Designing a minibinder for synaptonemal complex central element protein 3

Synaptonemal complex central element protein 3 presents helices on which oily leucines and methionines lie among charged side chains. A binder must cover the nonpolar surface without stranding charges away from water or a partner.

Target sequence: MADSDPGERNYDNMLKMLSDLNKDLEKLLEVMEKISVQATWMAYDMVVMRTNPTLAESMHRLEDAFLNCKEEMEKNWQELLTETKHKQ

Starting binder, 75 residues with two helices: SSDLSEEEKEEKWEKLDELGKKLIQIVDDLFEVLFDVQFADPEESDEEVLKKAIEKINELKDKFKEIIEEIKEVL

Predicted structure:
Amino acid sequence: MADSDPGERNYDNMLKMLSDLNKDLEKLLEVMEKISVQATWMAYDMVVMRTNPTLAESMHRLEDAFLNCKEEMEKNWQELLTETKHKQ
Amino acid sequence: SSDLSEEEKEEKWEKLDELGKKLIQIVDDLFEVLFDVQFADPEESDEEVLKKAIEKINELKDKFKEIIEEIKEVL
């Protein structure tokens, strides 16, 4: 029965772990890009609507989006830390 | 990857924790840009207010990317 070399198996595990970490980092970048696009659109709307009384409702929706973004970013960050700990 | 001493592992975790906090702080900074738009000087033109906001948003995106690169170096 042929078993792989322990050194070769460790190398393969390291490659998979690095791929998973890279994937998590890409998620963080995607979250930032999405919220940045929302912020850009909101800046356009806010400049046009500076005297409009409905701005407060728009600000509430935006605040919720930022809170959701922070929660998602923290979750992805904690997953990355967990994956890094298992590497050790 | 190489085996790390106990001190090296601790320094790595401390650096990662610091970088992670910086990432999350950028989201707060981004929201602050919009707060600045809302309370911008009424005498400032819409074009000037928007230009400053977009420039700051782009600066924060770039800073975020730089922090990601620092994380890659630690990992």
């Amino acid at each position: 029965m042929a078993d792989s070399d322990p050194g070769e198996r460790n190398y393969d595990n390291m490659l998979k772990m690095l791929s998973d970490l890279n994937k998590d980092l890409e998620k963080l970048l995607e979250v930032m890009e999405k919220i940045s696009v929302q912020a850009t659109w909101m800046a356009y709307d806010m400049v046009v609507m500076r005297t409009n009384p409905t701005l407060a409702e728009s600000m509430h929706r935006l605040e919720d989006a930022f809170l959701n973004c922070k929660e998602e970013m923290e979750k992805n960050w904690q997953e990355l830390l967990t994956e890094t700990k298992h590497k050790q | 990857s190489s085996d790390l001493s106990e001190e090296e592992k601790e320094e790595k975790w401390e650096k990662l924790d610091e970088l992670g906090k910086k990432l999350i702080q950028i989201v707060d900074d981004l929201f602050e840009v919009l707060f600045d738009v809302q309370f911008a000087d009424p005498e400032e033109s819409d074009e000037e207010v928007l230009k400053k906001a977009i420039e700051k948003i782009n600066e924060l995106k770039d800073k975020f990317k730089e922090i990601i690169e620092e994380i890659k170096e630690v990992l």

All structures and outcomes here are computed predictions, and none is a measurement. Substitutions are always in the binder, and target residues are marked as such.

1. Q: What do L30→M, A40→N and V49→F do? A: They are predicted to diminish binding. In the starting design, our first incumbent, L30 in helix 1 rests on target I35, A39 and F66, V49 in helix 2 meets target V47, and loop residue A40 grazes target R50. The mutant cannot be placed reliably, so the cause is unclear.

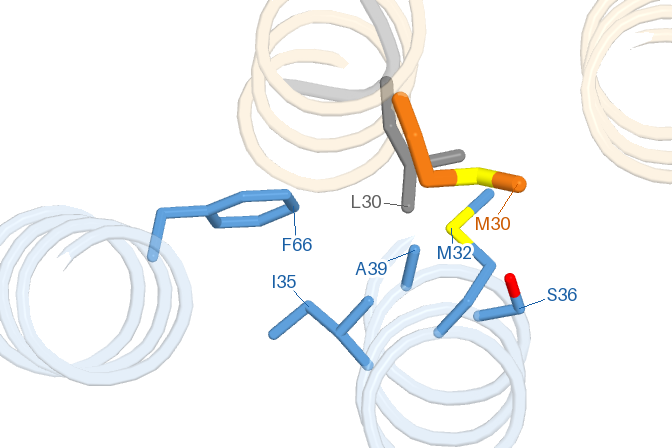
L30→M near target I35, A39 and F66, with the old side chain gray, the new orange and target residues blue. Here and below, any dashes link polar atoms that lie close in one sampled model; the description keeps to bonds found in a majority of the models.

2. Q: How do I24→Q and Q38→F fare? A: The pair comes out behind in the prediction, with no dependable pose. I24 lies against target K70, M73 and E74, and Q38 against target M46, L55 and M59. A polar amide may suit position 24 poorly, but neither substitution is tested alone.

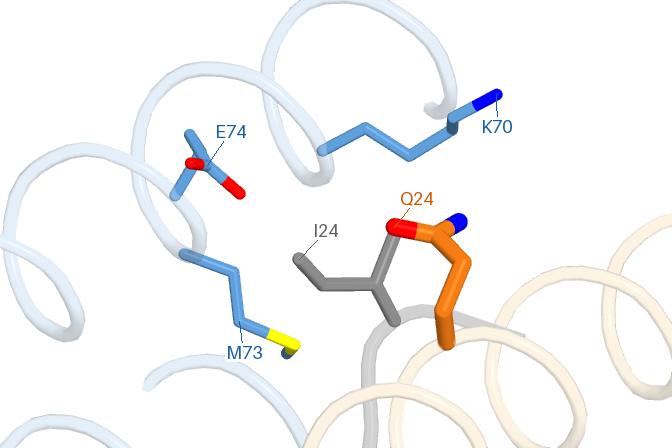
I24→Q beside target K70, M73 and E74.

3. Q: What about D46→N and L75→I? A: Predicted binding diminishes, and the placement becomes uncertain. D46 forms a salt bridge with target R50, which neutral asparagine cannot preserve. Reshaping the terminal L75, which touches target L80 and T84, could also contribute.

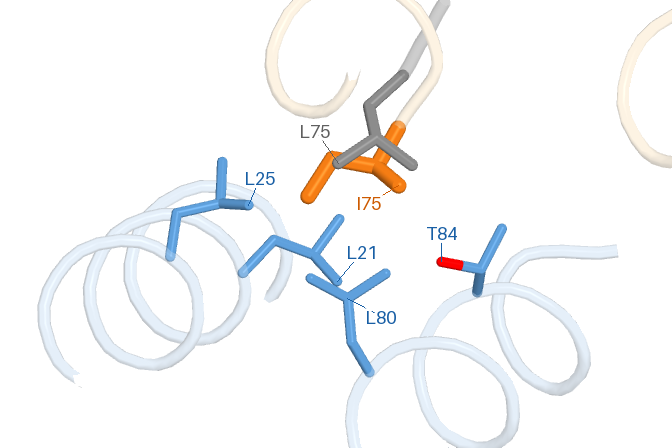
L75→I with target L21, L25, L80 and T84.

4. Q: What follows from W13→R, L34→P and F64→Y? A: This mutant falls behind in the prediction and has no settled pose. W13 covers target L81, L34 nestles among target A39, M42 and M46, and F64 meets target L28 and M32. Proline probably disturbs helix 1, while the other substitutions add polarity at oily contacts.

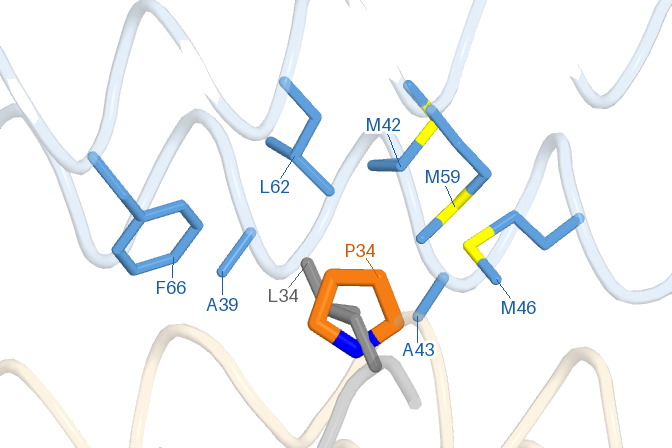
L34→P among target A39, M42, A43 and M46.

5. Q: How do F31→W, E44→Y and K61→G compare with the incumbent? A: They come out far behind in the prediction. Glycine removes K61's salt bridge to target E33, and tryptophan may crowd F31's place by target L62 and F66. E44 has a backbone hydrogen bond to target R50, but without a reliable pose its fate is unknown.

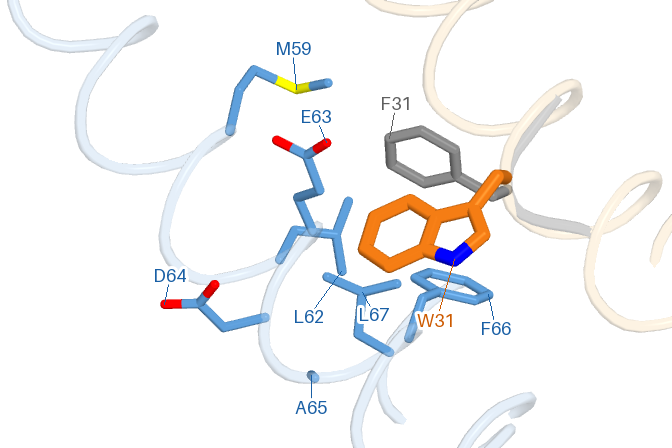
F31→W near target M59, L62, E63 and F66.

6. Q: What happens with D28→F and I54→E? A: They are predicted to boost binding greatly, making this mutant the incumbent. Position 28 trades a salt bridge with target K70 for packing against target F66, C69, K70 and M73. Position 54, previously without a steady partner, hydrogen-bonds to target Y44. Covering an oily patch and satisfying a hydroxyl could both help.

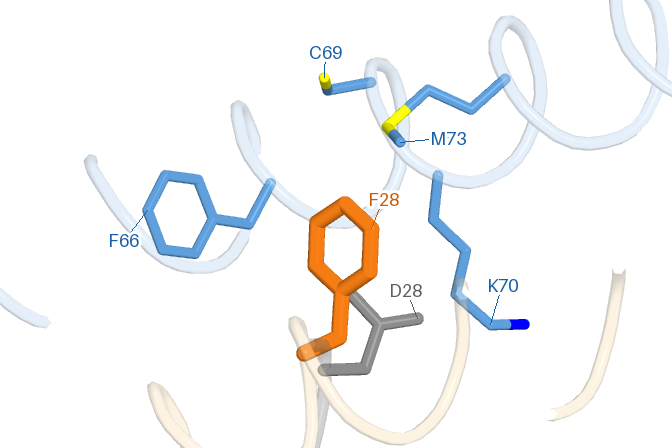
D28→F with target F66, C69, K70 and M73.

7. Q: Where do D17→L and Q38→F lead? A: The mutant comes out ahead in the prediction, and both are kept. L17 retains contacts with target W77 and L81 and adds target Q78. F38 gives up a hydrogen bond to target R50's backbone but gains target M46 and M49, plausible partners for a ring. Mutant 2's setback may therefore reflect I24→Q or its different background.

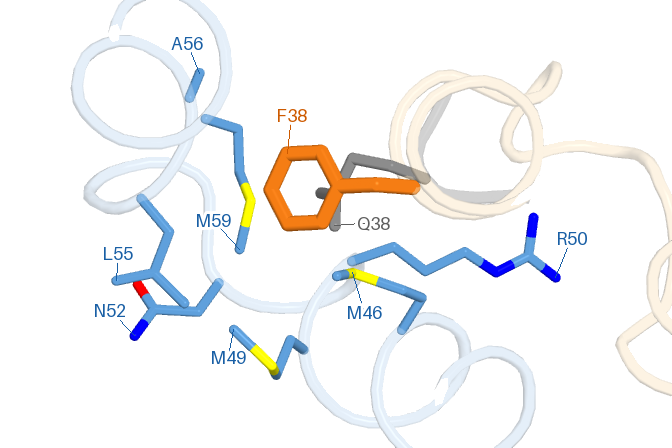
Q38→F among target M46, M49, R50, L55 and M59.

8. Q: What is the effect of F31→H and K65→R? A: Predicted binding is about level, so the incumbent stays. Position 31 still touches target F66, and position 65 target L29. Keeping a ring at one and a long cation at the other apparently suffices.

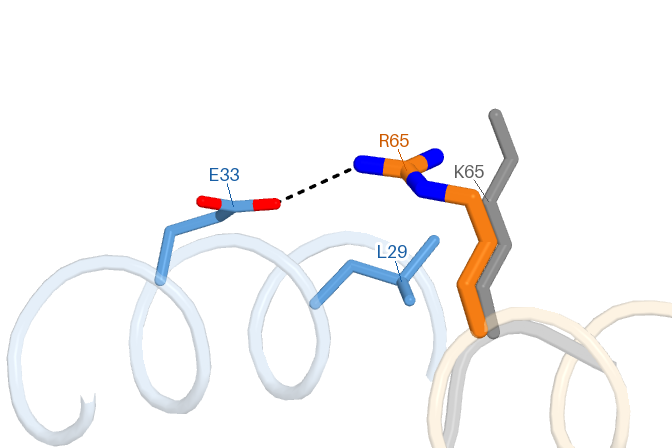
K65→R beside target L29 and E33.

9. Q: How do L30→G, F38→R and I57→Q turn out? A: They sharply diminish predicted binding, leaving no trustworthy pose. L30 and I57 both touch target A39, while F38 occupies the methionine-rich patch. Deleting one hydrophobic side chain and making two others charged or polar probably erodes that packing.

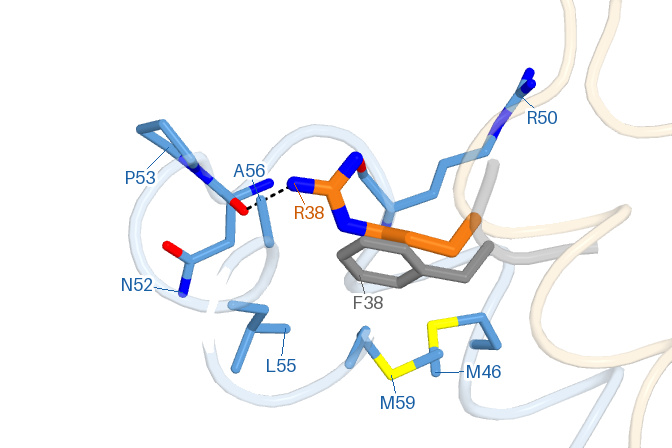
F38→R near target M46, R50, L55 and M59.

10. Q: What comes of W13→Q, L17→H and F64→V? A: The trio comes out behind in the prediction. H17 adds hydrogen bonds to target W77, but Q13 loses tryptophan's packing on target L81 and K85, and V64 keeps target M32 while losing target L28 and L29. The new bonds seem not to repay the lost coverage.

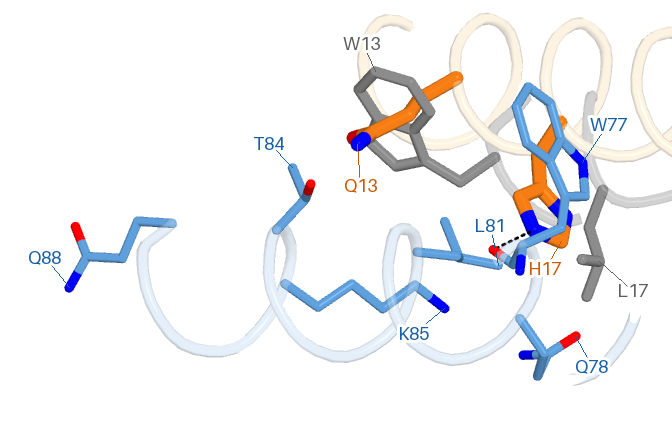
L17→H and W13→Q with target W77, L81, T84 and K85.

11. Q: Do G20→I and K51→E alter the prediction? A: Hardly, and neither is kept. I20 leans on target W77, which glycine only grazes, while position 51 has no steady contact either way. W13 loses target L81 and K85, so gains and losses may cancel.

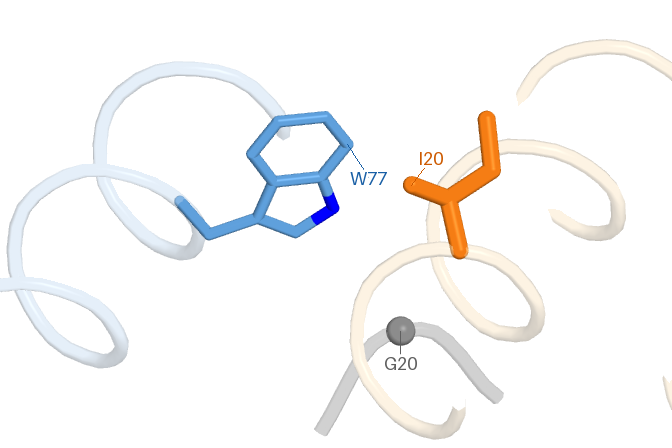
G20→I beside target W77.

12. Q: And E32→D, F38→M and S45→T? A: Together they are predicted to diminish binding. M38 keeps most of the ring's partners but misses target M49. The shorter D32 stops packing against target E63 yet stays near its like charge, and loop position 45 remains peripheral. Either lost contact could matter.

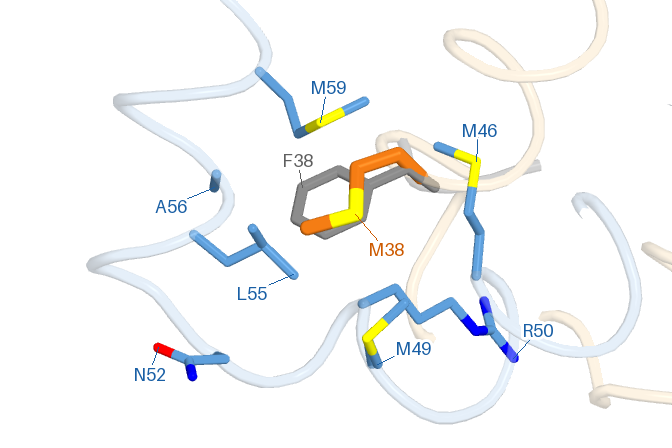
F38→M among target M46, M49, L55 and M59.

13. Q: What results from E14→L, I24→V and L30→V? A: Predicted binding gets a boost, and this becomes the incumbent. L14 reaches target T84 and K85, where glutamate has no steady contact. V24 keeps target M73 and W77 but drops target E74, and V30 only brushes leucine's former partners. New packing early in helix 1, including L17 on target L80, may outweigh these losses.

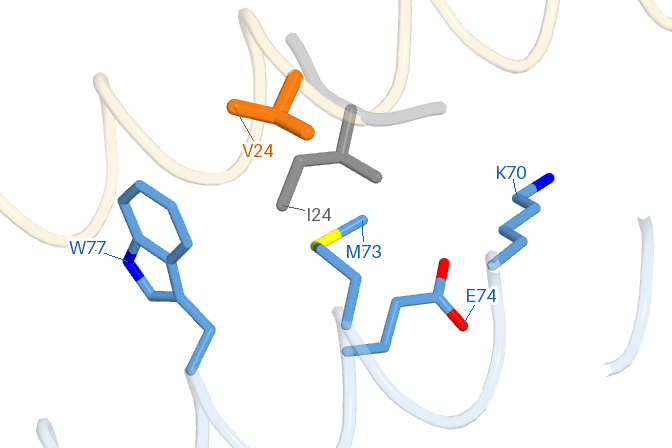
I24→V with target K70, M73, E74 and W77.

14. Q: How does the prediction respond to E54→V and L75→Y? A: It is essentially unchanged, and the incumbent stands. Y75 extends beyond target L21 to target L18, N22 and L25, hydrogen-bonding to the asparagine. V54 loses the hydrogen bond to target Y44, possibly offsetting that gain.

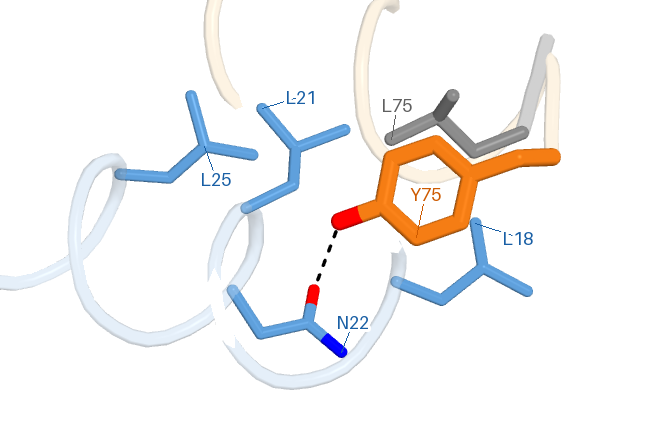
L75→Y near target L18, L21, N22 and L25.

15. Q: What do L34→F and S45→T bring? A: The mutant lands far behind in the prediction. L34 fits against target A39, M42, A43 and M46, whereas F34 retains only the first two. Position 45 merely skims target R50 before and after, so an oversized ring at 34 is the likelier cause.

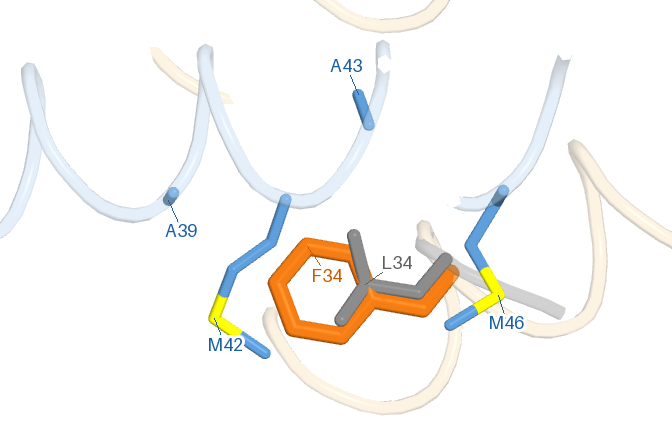
L34→F among target A39, M42, A43 and M46.

16. Q: Where do K21→F and V49→W leave the design? A: Behind in the prediction. F21 adds target M73 to lysine's contacts with target E74 and W77, and position 49 stays marginal. These local contacts do not explain the result, though losses elsewhere, including E44's backbone hydrogen bond to target R50, might.

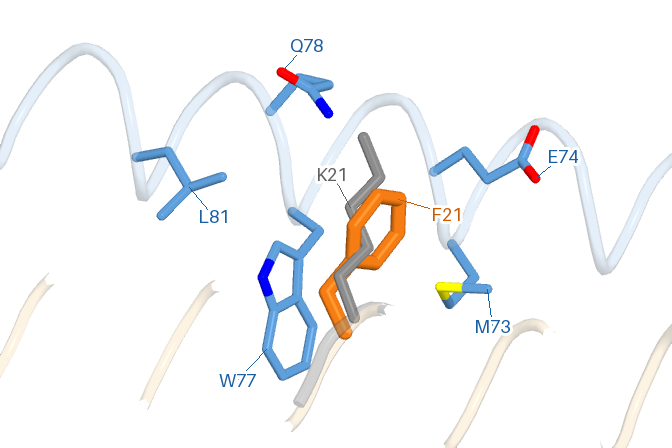
K21→F beside target M73, E74 and W77.

17. Q: What is expected from E10→Q, Q25→E and F28→D? A: They greatly diminish predicted binding. D28 keeps target K70 but loses target F66, C69 and M73. E25 replaces a hydrogen bond to target E74 with a like-charge encounter, and Q10 loosens from target Q88. Lost ring packing fits the lesson of mutant 6, though repulsion may share the blame.

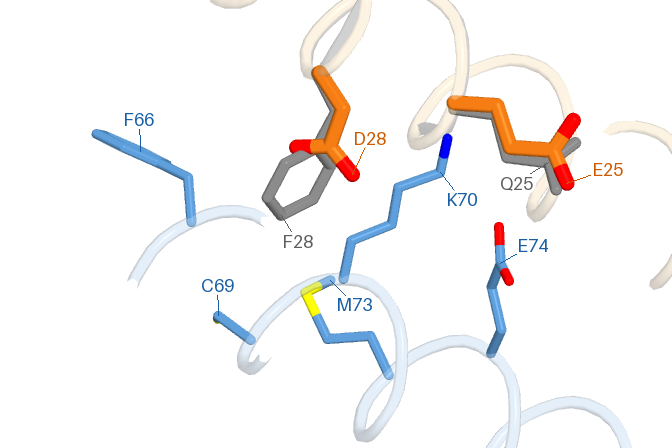
F28→D and Q25→E with target F66, C69, K70, M73 and E74.

18. Q: How do E10→L, F35→N and A53→G perform? A: They come out far behind in the prediction, without a credible pose. F35 lies against target M59, L62, E63 and F66, a surface that small, polar asparagine probably covers poorly. E10 touches target Q88 and A53 only grazes target A43, although glycine could also destabilize helix 2.

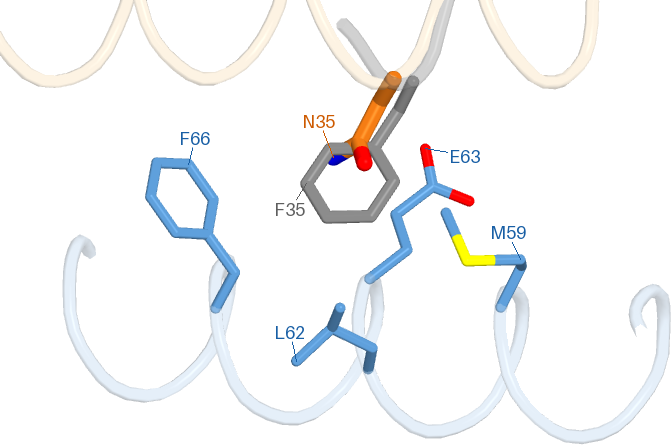
F35→N near target M59, L62, E63 and F66.

The best design is mutant 13, far ahead of the start in the prediction. It carries E14→L, D17→L, I24→V, D28→F, L30→V, Q38→F and I54→E.

Final sequence: SSDLSEEEKEEKWLKLLELGKKLVQIVFDVFEVLFDVFFADPEESDEEVLKKAEEKINELKDKFKEIIEEIKEVL

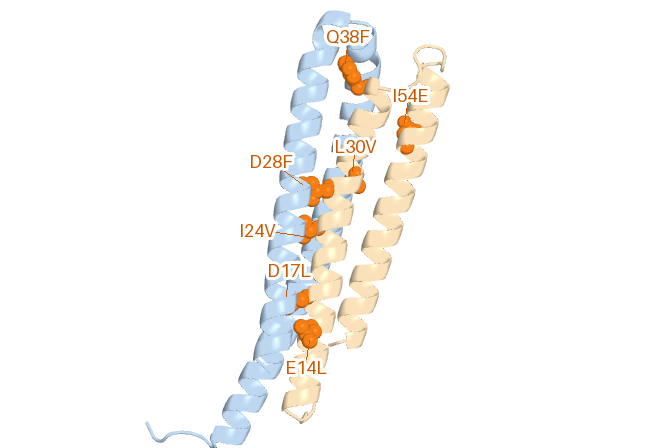
The final complex, with the target pale blue, the binder pale orange and side chains that differ from the start as orange spheres.

The predictions favor a long hydrophobic face on binder helix 1, though grouped substitutions leave individual credit uncertain. Phenylalanines at 28, 35 and 38 cover the target from M46 to M73, leucine fits position 34, and nonpolar residues at 14, 17 and 24 extend the contact along target M73 to K85. On helix 2, L50, I57, F64 and I68 supply a second nonpolar strip.

Around these, the predictions favor matched polar partners: binder D46 with target R50, binder K61 with target E33, binder Q25 with target E74 and binder E54 with target Y44. They disfavor small or charged replacements for the rings at 28, 35, 38 and 64, proline or a bulky ring at 34, and an acid facing target E74.